Refining a minibinder against an Acetobacterium DUF1492 protein

The target was a DUF1492 domain-containing protein from Acetobacterium, possibly just one domain of it: MQKQIRAEIEECVRERIRIKAFLDTVKMPKLRTVLQLTYIECLDVDEIAIRLDYCSRQIQRLQDQALDLLET

The starting design was an 80-residue minibinder: MLAGLSKSALLAILKTLLSILKSNPSSFRSIYKLNKILLYIHIIKRHLKKEKESEEVEEIIEVLDEIEAIIKRLKKDLKQ

Predicted starting complex, target first:
């Protein structure tokens, strides 16, 4: 029981680290921040818009721009 | 690795993932795994938007949309 819970926590930590490393390849700070808020902090577009003081349409445009810079 | 896949291979993989999500959604209970899948779905959609329309591209987008809908529902359930 306790070993399984620890393994699940370690897996979550590894997944977060991998996602963060991938997003960090985007060097433009504003675009990287939008990706981190979306995929690490799990904020929706409206929450990001409030956080950064932009309208939701601008957040969507920044998300698209940032996604275009990511290579798989 | 995704960039090295043919569209037919990608479609087959996505259909398999969709089938697994429909039959065993509880196996995807990590919010970070769900976010990783969403991230790749969004990247793939951006790349496909730049390509010429084709029946194969349309079918891939349809499968991606179905997967995304399931992932968003699973994320909503995890926020409880």
């Amino acid at each position: 029981m306790q070993k399984q819970i620890r393994a699940e926590i370690e897996e979550c930590v590894r997944e977060r680290i991998r996602i963060k490393a991938f997003l960090d390849t985007v060097k433009m700070p504003k675009l990287r921040t939008v990706l981190q808020l979306t995929y690490i902090e799990c904020l929706d577009v409206d929450e990001i818009a409030i956080r950064l003081d932009y309208c939701s349409r601008q957040i969507q445009r920044l998300q698209d721009q940032a996604l275009d810079l990511l290579e798989t | 690795m995704l960039a090295g896949l043919s569209k037919s291979a990608l479609l087959a993989i996505l259909k398999t993932l969709l089938s697994i999500l429909k039959s065993n959604p509880s196996s995807f209970r990590s919010i970070y795994k769900l976010n990783k899948i969403l991230l790749y779905i969004h990247i793939i959609k951006r790349h496909l938007k730049k390509e010429k329309e084709s029946e194969e591209v349309e079918e891939i987008i349809e499968v991606l949309d179905e997967i995304e809908a399931i992932i968003k529902r699973l994320k909503k359930d995890l926020k409880q």

The target's site was mostly helical. A hydrophobic patch of Ile19, Phe22, Leu23, Tyr39, Leu67 and Leu70 lay between acidic groups, Glu8, Glu11 and Glu15 on one side and Asp64 and Asp68 on the other, with Thr72 ending the chain. The binder met it mainly through its second helix. All structures and binding outcomes here were computed, not measured. Each candidate was built from and compared with the baseline, the best design up to that point.

Asn35Tyr/His42Val ranked worse than the starting design. Both original helix residues had touched and hydrogen bonded to the target's Tyr39, Asn35 through its backbone, while His42 also leaned on target Leu67. Losing those bonds may have hurt, but the candidate could not be placed reliably.

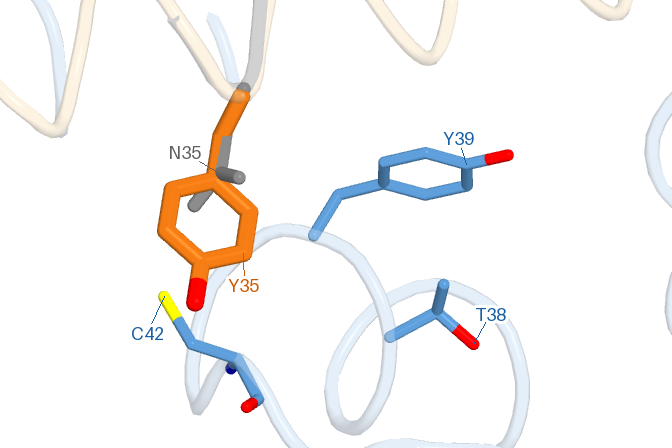
Asn35Tyr overlaid on the earlier pose, with the old side chain gray, the new one orange, and target Thr38, Tyr39 and Cys42 blue. Only one of the repeated predictions is pictured each time, with dashes for its possible hydrogen bonds; the discussion ignores those that don't recur across predictions.

Asn35Leu/Arg46Leu scored far below the baseline. Leucine side chains could supply neither Asn35's hydrogen bond nor the salt bridges from Arg46, farther along the helix, to target Asp64 and Asp68. The pose was again uncertain, and the start remained the baseline.

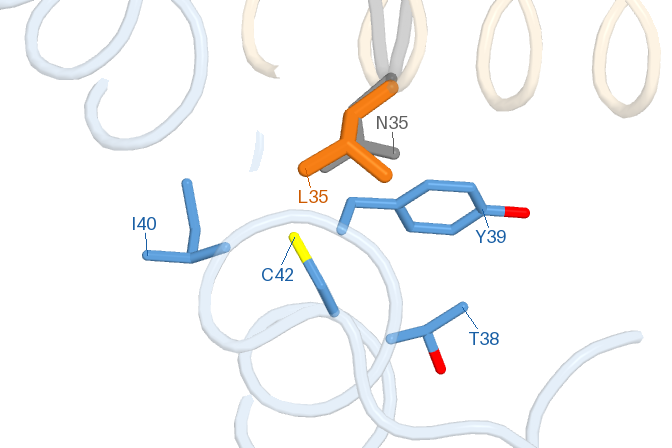
Asn35Leu overlaid on the earlier pose, near target Tyr39, Ile40 and Cys42.

Lys36Phe was predicted to improve binding and was kept. On the binding helix, the lysine had paired with target Glu15 and touched Ile19, but sat near the like-charged Arg18. Phenylalanine rested against Arg18, Ile19 and Phe22, and the binder's Arg29 picked up a salt bridge to target Glu8. Covering hydrophobic surface and removing a repulsion probably outweighed the lost charge pair.

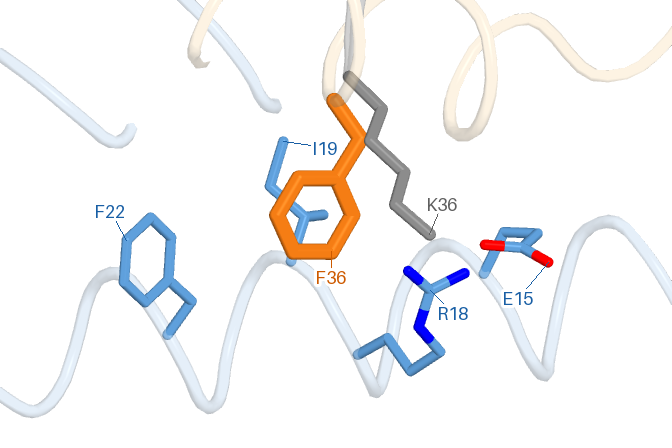
Lys36Phe with target Glu15, Arg18, Ile19 and Phe22.

With Tyr32Asp/Tyr40Arg, predicted affinity decreased. The Tyr32 ring had covered target Cys12, Glu15, Arg16 and Ile40 and hydrogen bonded to Arg16. Aspartate formed a salt bridge with Arg16, but gave up the packing and brought negative charge near Glu15. Two helical turns along, arginine lost Tyr40's contact with target Thr72. Either swap could have contributed, and neither was kept.

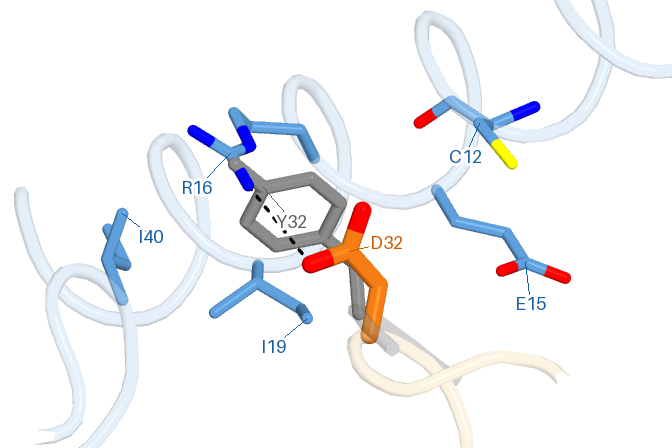
Tyr32Asp with target Cys12, Glu15, Arg16, Ile19 and Ile40.

Ala3Leu ranked about level with the baseline and was set aside. In the binder's N-terminal loop, leucine reached target Thr72, where alanine had made no lasting contact, but this brought no clear benefit.

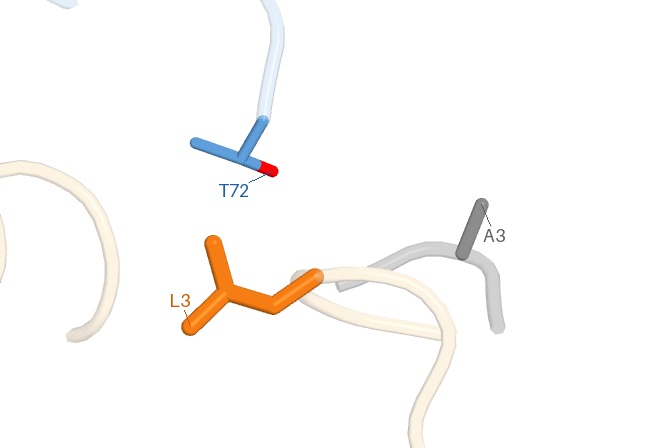
Ala3Leu near target Thr72, with the old binder overlaid on the new pose.

Ile31Val left predicted affinity essentially unchanged and was not adopted. Both side chains only grazed target Cys42 from the second helix, so the missing carbon probably had little to do.

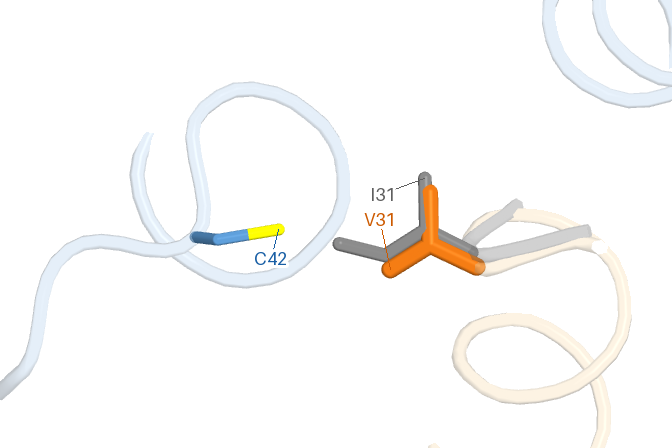
Ile31Val beside target Cys42.

Lys33Ala/Ile43Val scored above the baseline and replaced it. Alanine gave up the lysine's salt bridge to target Glu11 but still touched Glu15. Valine kept the isoleucine's contacts with target Leu70 and Thr72 while losing Phe22. Meanwhile, binder Tyr32 gained target Ile19, and binder Leu39 shifted from Ile19 to Leu23. Smaller side chains may have let the helix settle differently, though neither swap was tested alone.

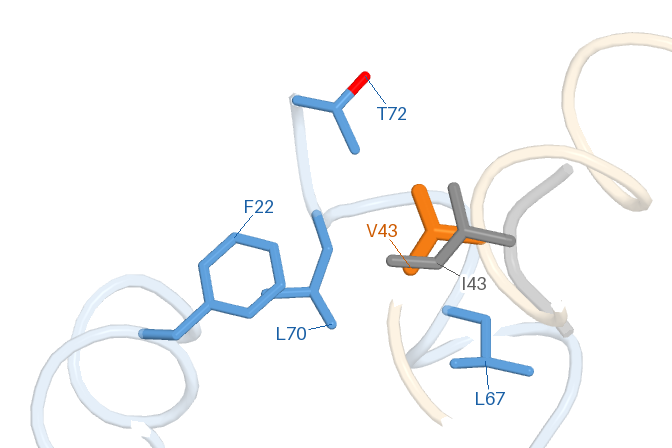
Ile43Val with target Phe22, Leu67, Leu70 and Thr72.

Ala3Arg made no appreciable difference to the ranking and was dropped. Alanine had by then been brushing target Thr72, and arginine merely brushed Glu71 without forming a salt bridge.

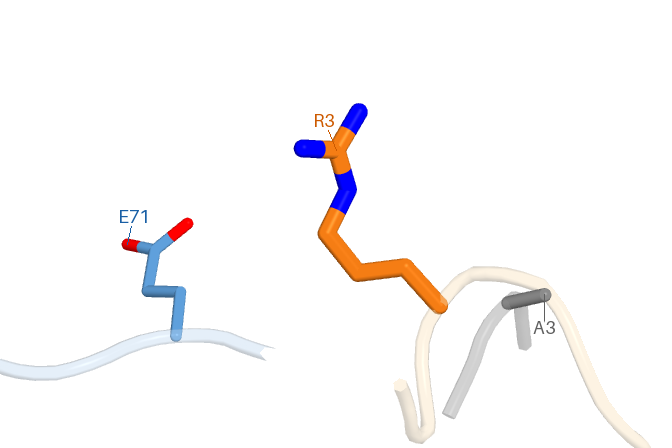
Ala3Arg near target Glu71.

Leu2Val/Arg46Phe was predicted to bind more weakly. The shorter valine lost the loop's Leu2 contact with target Thr72. Phenylalanine lay against target Asp64, Leu67 and Asp68, but could not replace arginine's salt bridges. An uncharged ring seemed a poor partner for aspartates, although the loop swap may have shared the cost. The baseline stood.

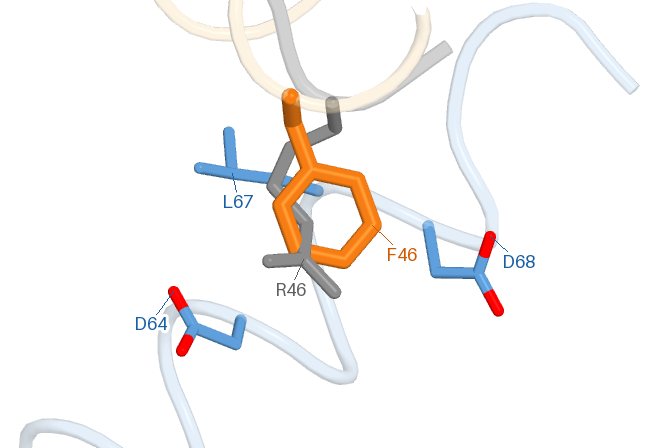
Arg46Phe with target Asp64, Leu67 and Asp68.

Tyr40Arg, this time alone, ranked better and was carried forward. Tyrosine had rested on target Phe22 and Thr72, while arginine held no consistent contact. The gain may have been indirect, since binder Phe36, Val43 and His47 now reached target Arg18, Phe22 and Thr72, respectively. In hindsight, Asp32 looked the likelier problem in the earlier pair, though the baseline had since changed.

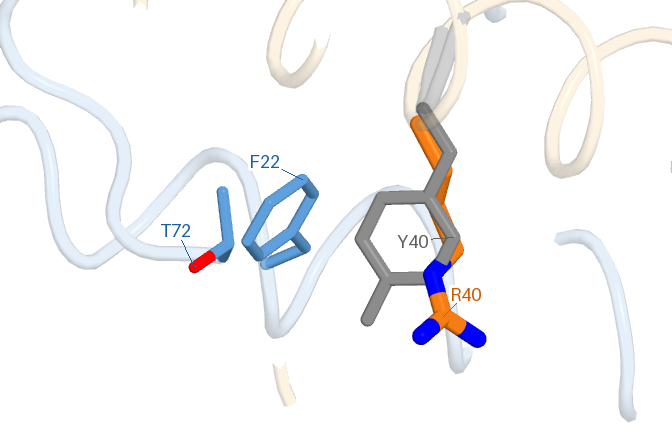
Tyr40Arg with target Phe22 and Thr72.

Predicted affinity increased with Met1Ser/Ser30Asn, and both loop swaps were kept. Ser30, just before the binding helix, had only skimmed target Cys12 and Glu15. The longer asparagine hydrogen bonded to the Glu11 backbone and settled against Cys12. Ser1 lost methionine's backbone bond to target Thr72, while binder Arg40 gained a bond to that residue's backbone. The new bonds offered a plausible explanation, without showing which swap mattered more.

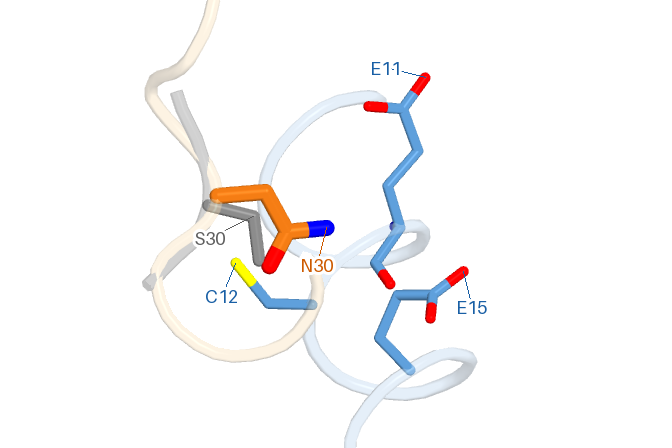
Ser30Asn with target Glu11, Cys12 and Glu15.

Ala3Leu/Ser6Pro was predicted to bind more tightly and became the baseline. Where alanine had made only glancing contact, Leu3 nestled against target Thr72 and hydrogen bonded to it through its own backbone. Binder Ser1 and Ile44 also engaged Thr72. Position 6 stayed off the target before and after. Proline may have stiffened the loop, but leucine's earlier neutral result came on a different baseline, so the credit could not be divided.

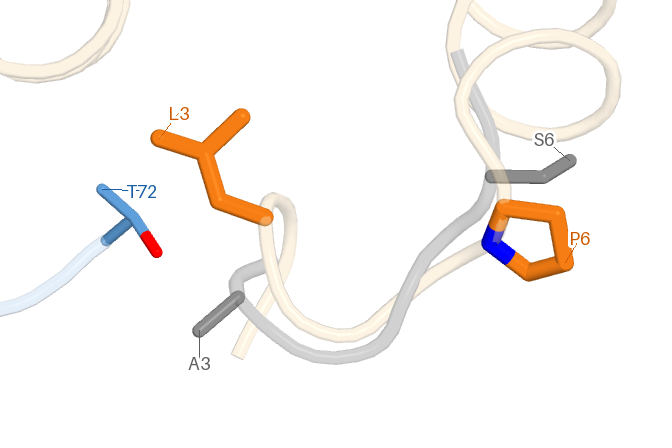
Ala3Leu and Ser6Pro with target Thr72.

Arg40Lys scored about the same and was not retained. By now the arginine lay on target Phe22 as well as bonding to the Thr72 backbone. Lysine simply touched Thr72, and the binder loop lost some hydrogen bonds there while gaining another. Either long, positive side chain seemed acceptable.

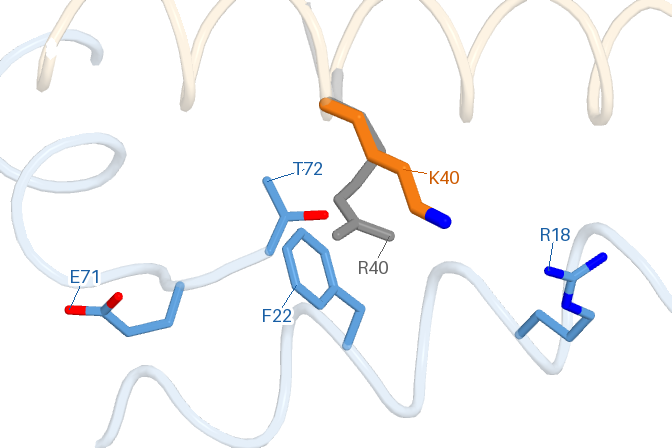
Arg40Lys with target Arg18, Phe22, Glu71 and Thr72.

Leu2Tyr had little effect on predicted binding, so leucine stayed. Tyrosine preserved the packing against target Thr72 but not Leu2's backbone hydrogen bonds. Binder Ser1 and Leu3 bonded to Thr72 in new ways, suggesting an adaptable loop.

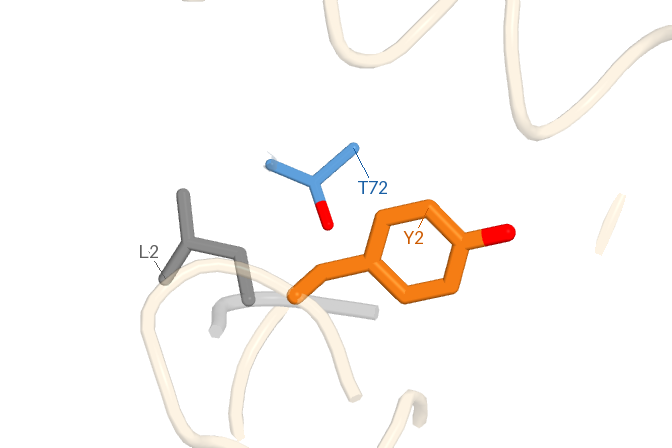
Leu2Tyr beside target Thr72.

Leu3Glu/Arg46Leu ranked far worse and was discarded. Glutamate lost Leu3's packing and hydrogen bond at target Thr72, and neighboring loop bonds went too. Leu46 still touched target Asp64 and Leu67, but the salt bridges were gone. Every candidate lacking Arg46 had fared worse, which suggested its charge mattered, though each carried a second swap.

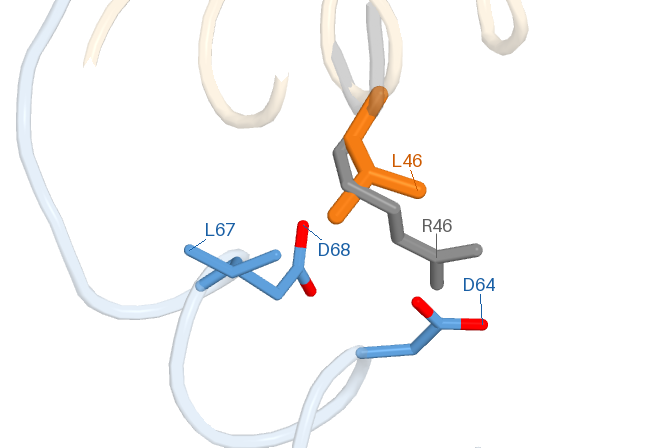
Arg46Leu with target Asp64, Leu67 and Asp68.

Leu3Phe/Leu39Arg was predicted to impair binding severely, and the baseline held. Leu3 had lain against target Thr72, and Leu39 had sat mid-interface among target Phe22, Leu23 and Tyr39. Burying a charge there would likely be costly, but without a trustworthy pose the new contacts were unknown, and Phe3 could not be ruled out.

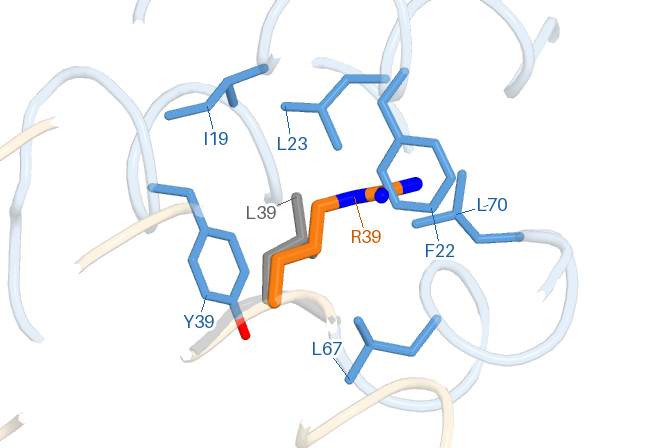
Leu39Arg overlaid on the earlier pose, among target Ile19, Phe22, Leu23, Tyr39, Leu67 and Leu70.

Leu2Phe/Leu39Met also scored far below the baseline. Methionine kept leucine's hydrophobic partners and added target Ile19. Phe2 still touched target Thr72, but the loop lost hydrogen bonds and Leu3's packing there. The contacts did not readily explain so large a drop. Since tyrosine had been tolerated at position 2, suspicion fell on the more flexible methionine, though it was never tested alone.

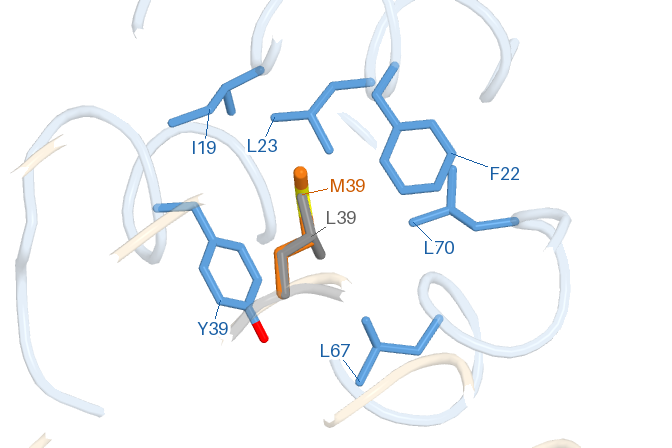
Leu39Met among target Ile19, Phe22, Leu23, Tyr39, Leu67 and Leu70.

The best design therefore carried Met1Ser/Ala3Leu/Ser6Pro/Ser30Asn/Lys33Ala/Lys36Phe/Tyr40Arg/Ile43Val. It ranked far better than the start and had a confidently predicted interface.

Its sequence was: SLLGLPKSALLAILKTLLSILKSNPSSFRNIYALNFILLRIHVIKRHLKKEKESEEVEEIIEVLDEIEAIIKRLKKDLKQ

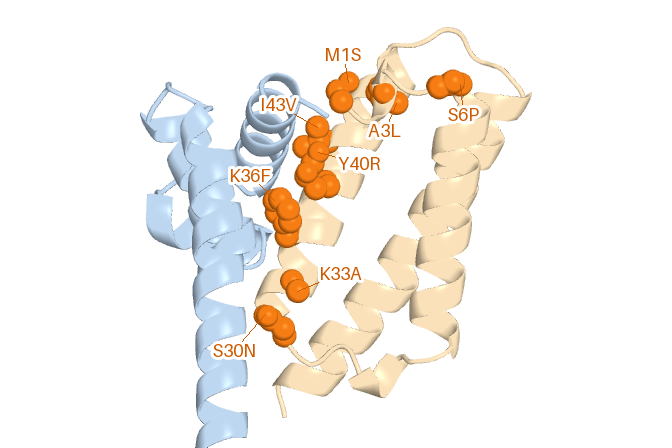
The final complex, with the target pale blue, the binder pale orange and side chains changed from the start as orange spheres.

The predictions favored a hydrophobic center on the binder's helix, with Phe36, Leu39 and Val43 covering the patch around target Phe22, and Tyr32 lying across target Cys12 to Ile19. Around it, they favored well-placed polar groups: binder Asn35 and His42 bonding to target Tyr39, Asn30 reaching the Glu11 backbone, and Arg46, alongside the untested Lys50, facing the aspartates. Position 40 suited arginine or lysine, alanine sufficed at 33, and the N-terminal loop did best with Leu3 and Pro6 as it held target Thr72.

The predictions argued against lysine at binder position 36, near target Arg18. With less certainty, because the swaps came in pairs, they also disfavored acids at 3 or 32, hydrophobic replacements at 35, 42 or 46, and exchanging Leu39 for arginine or even methionine.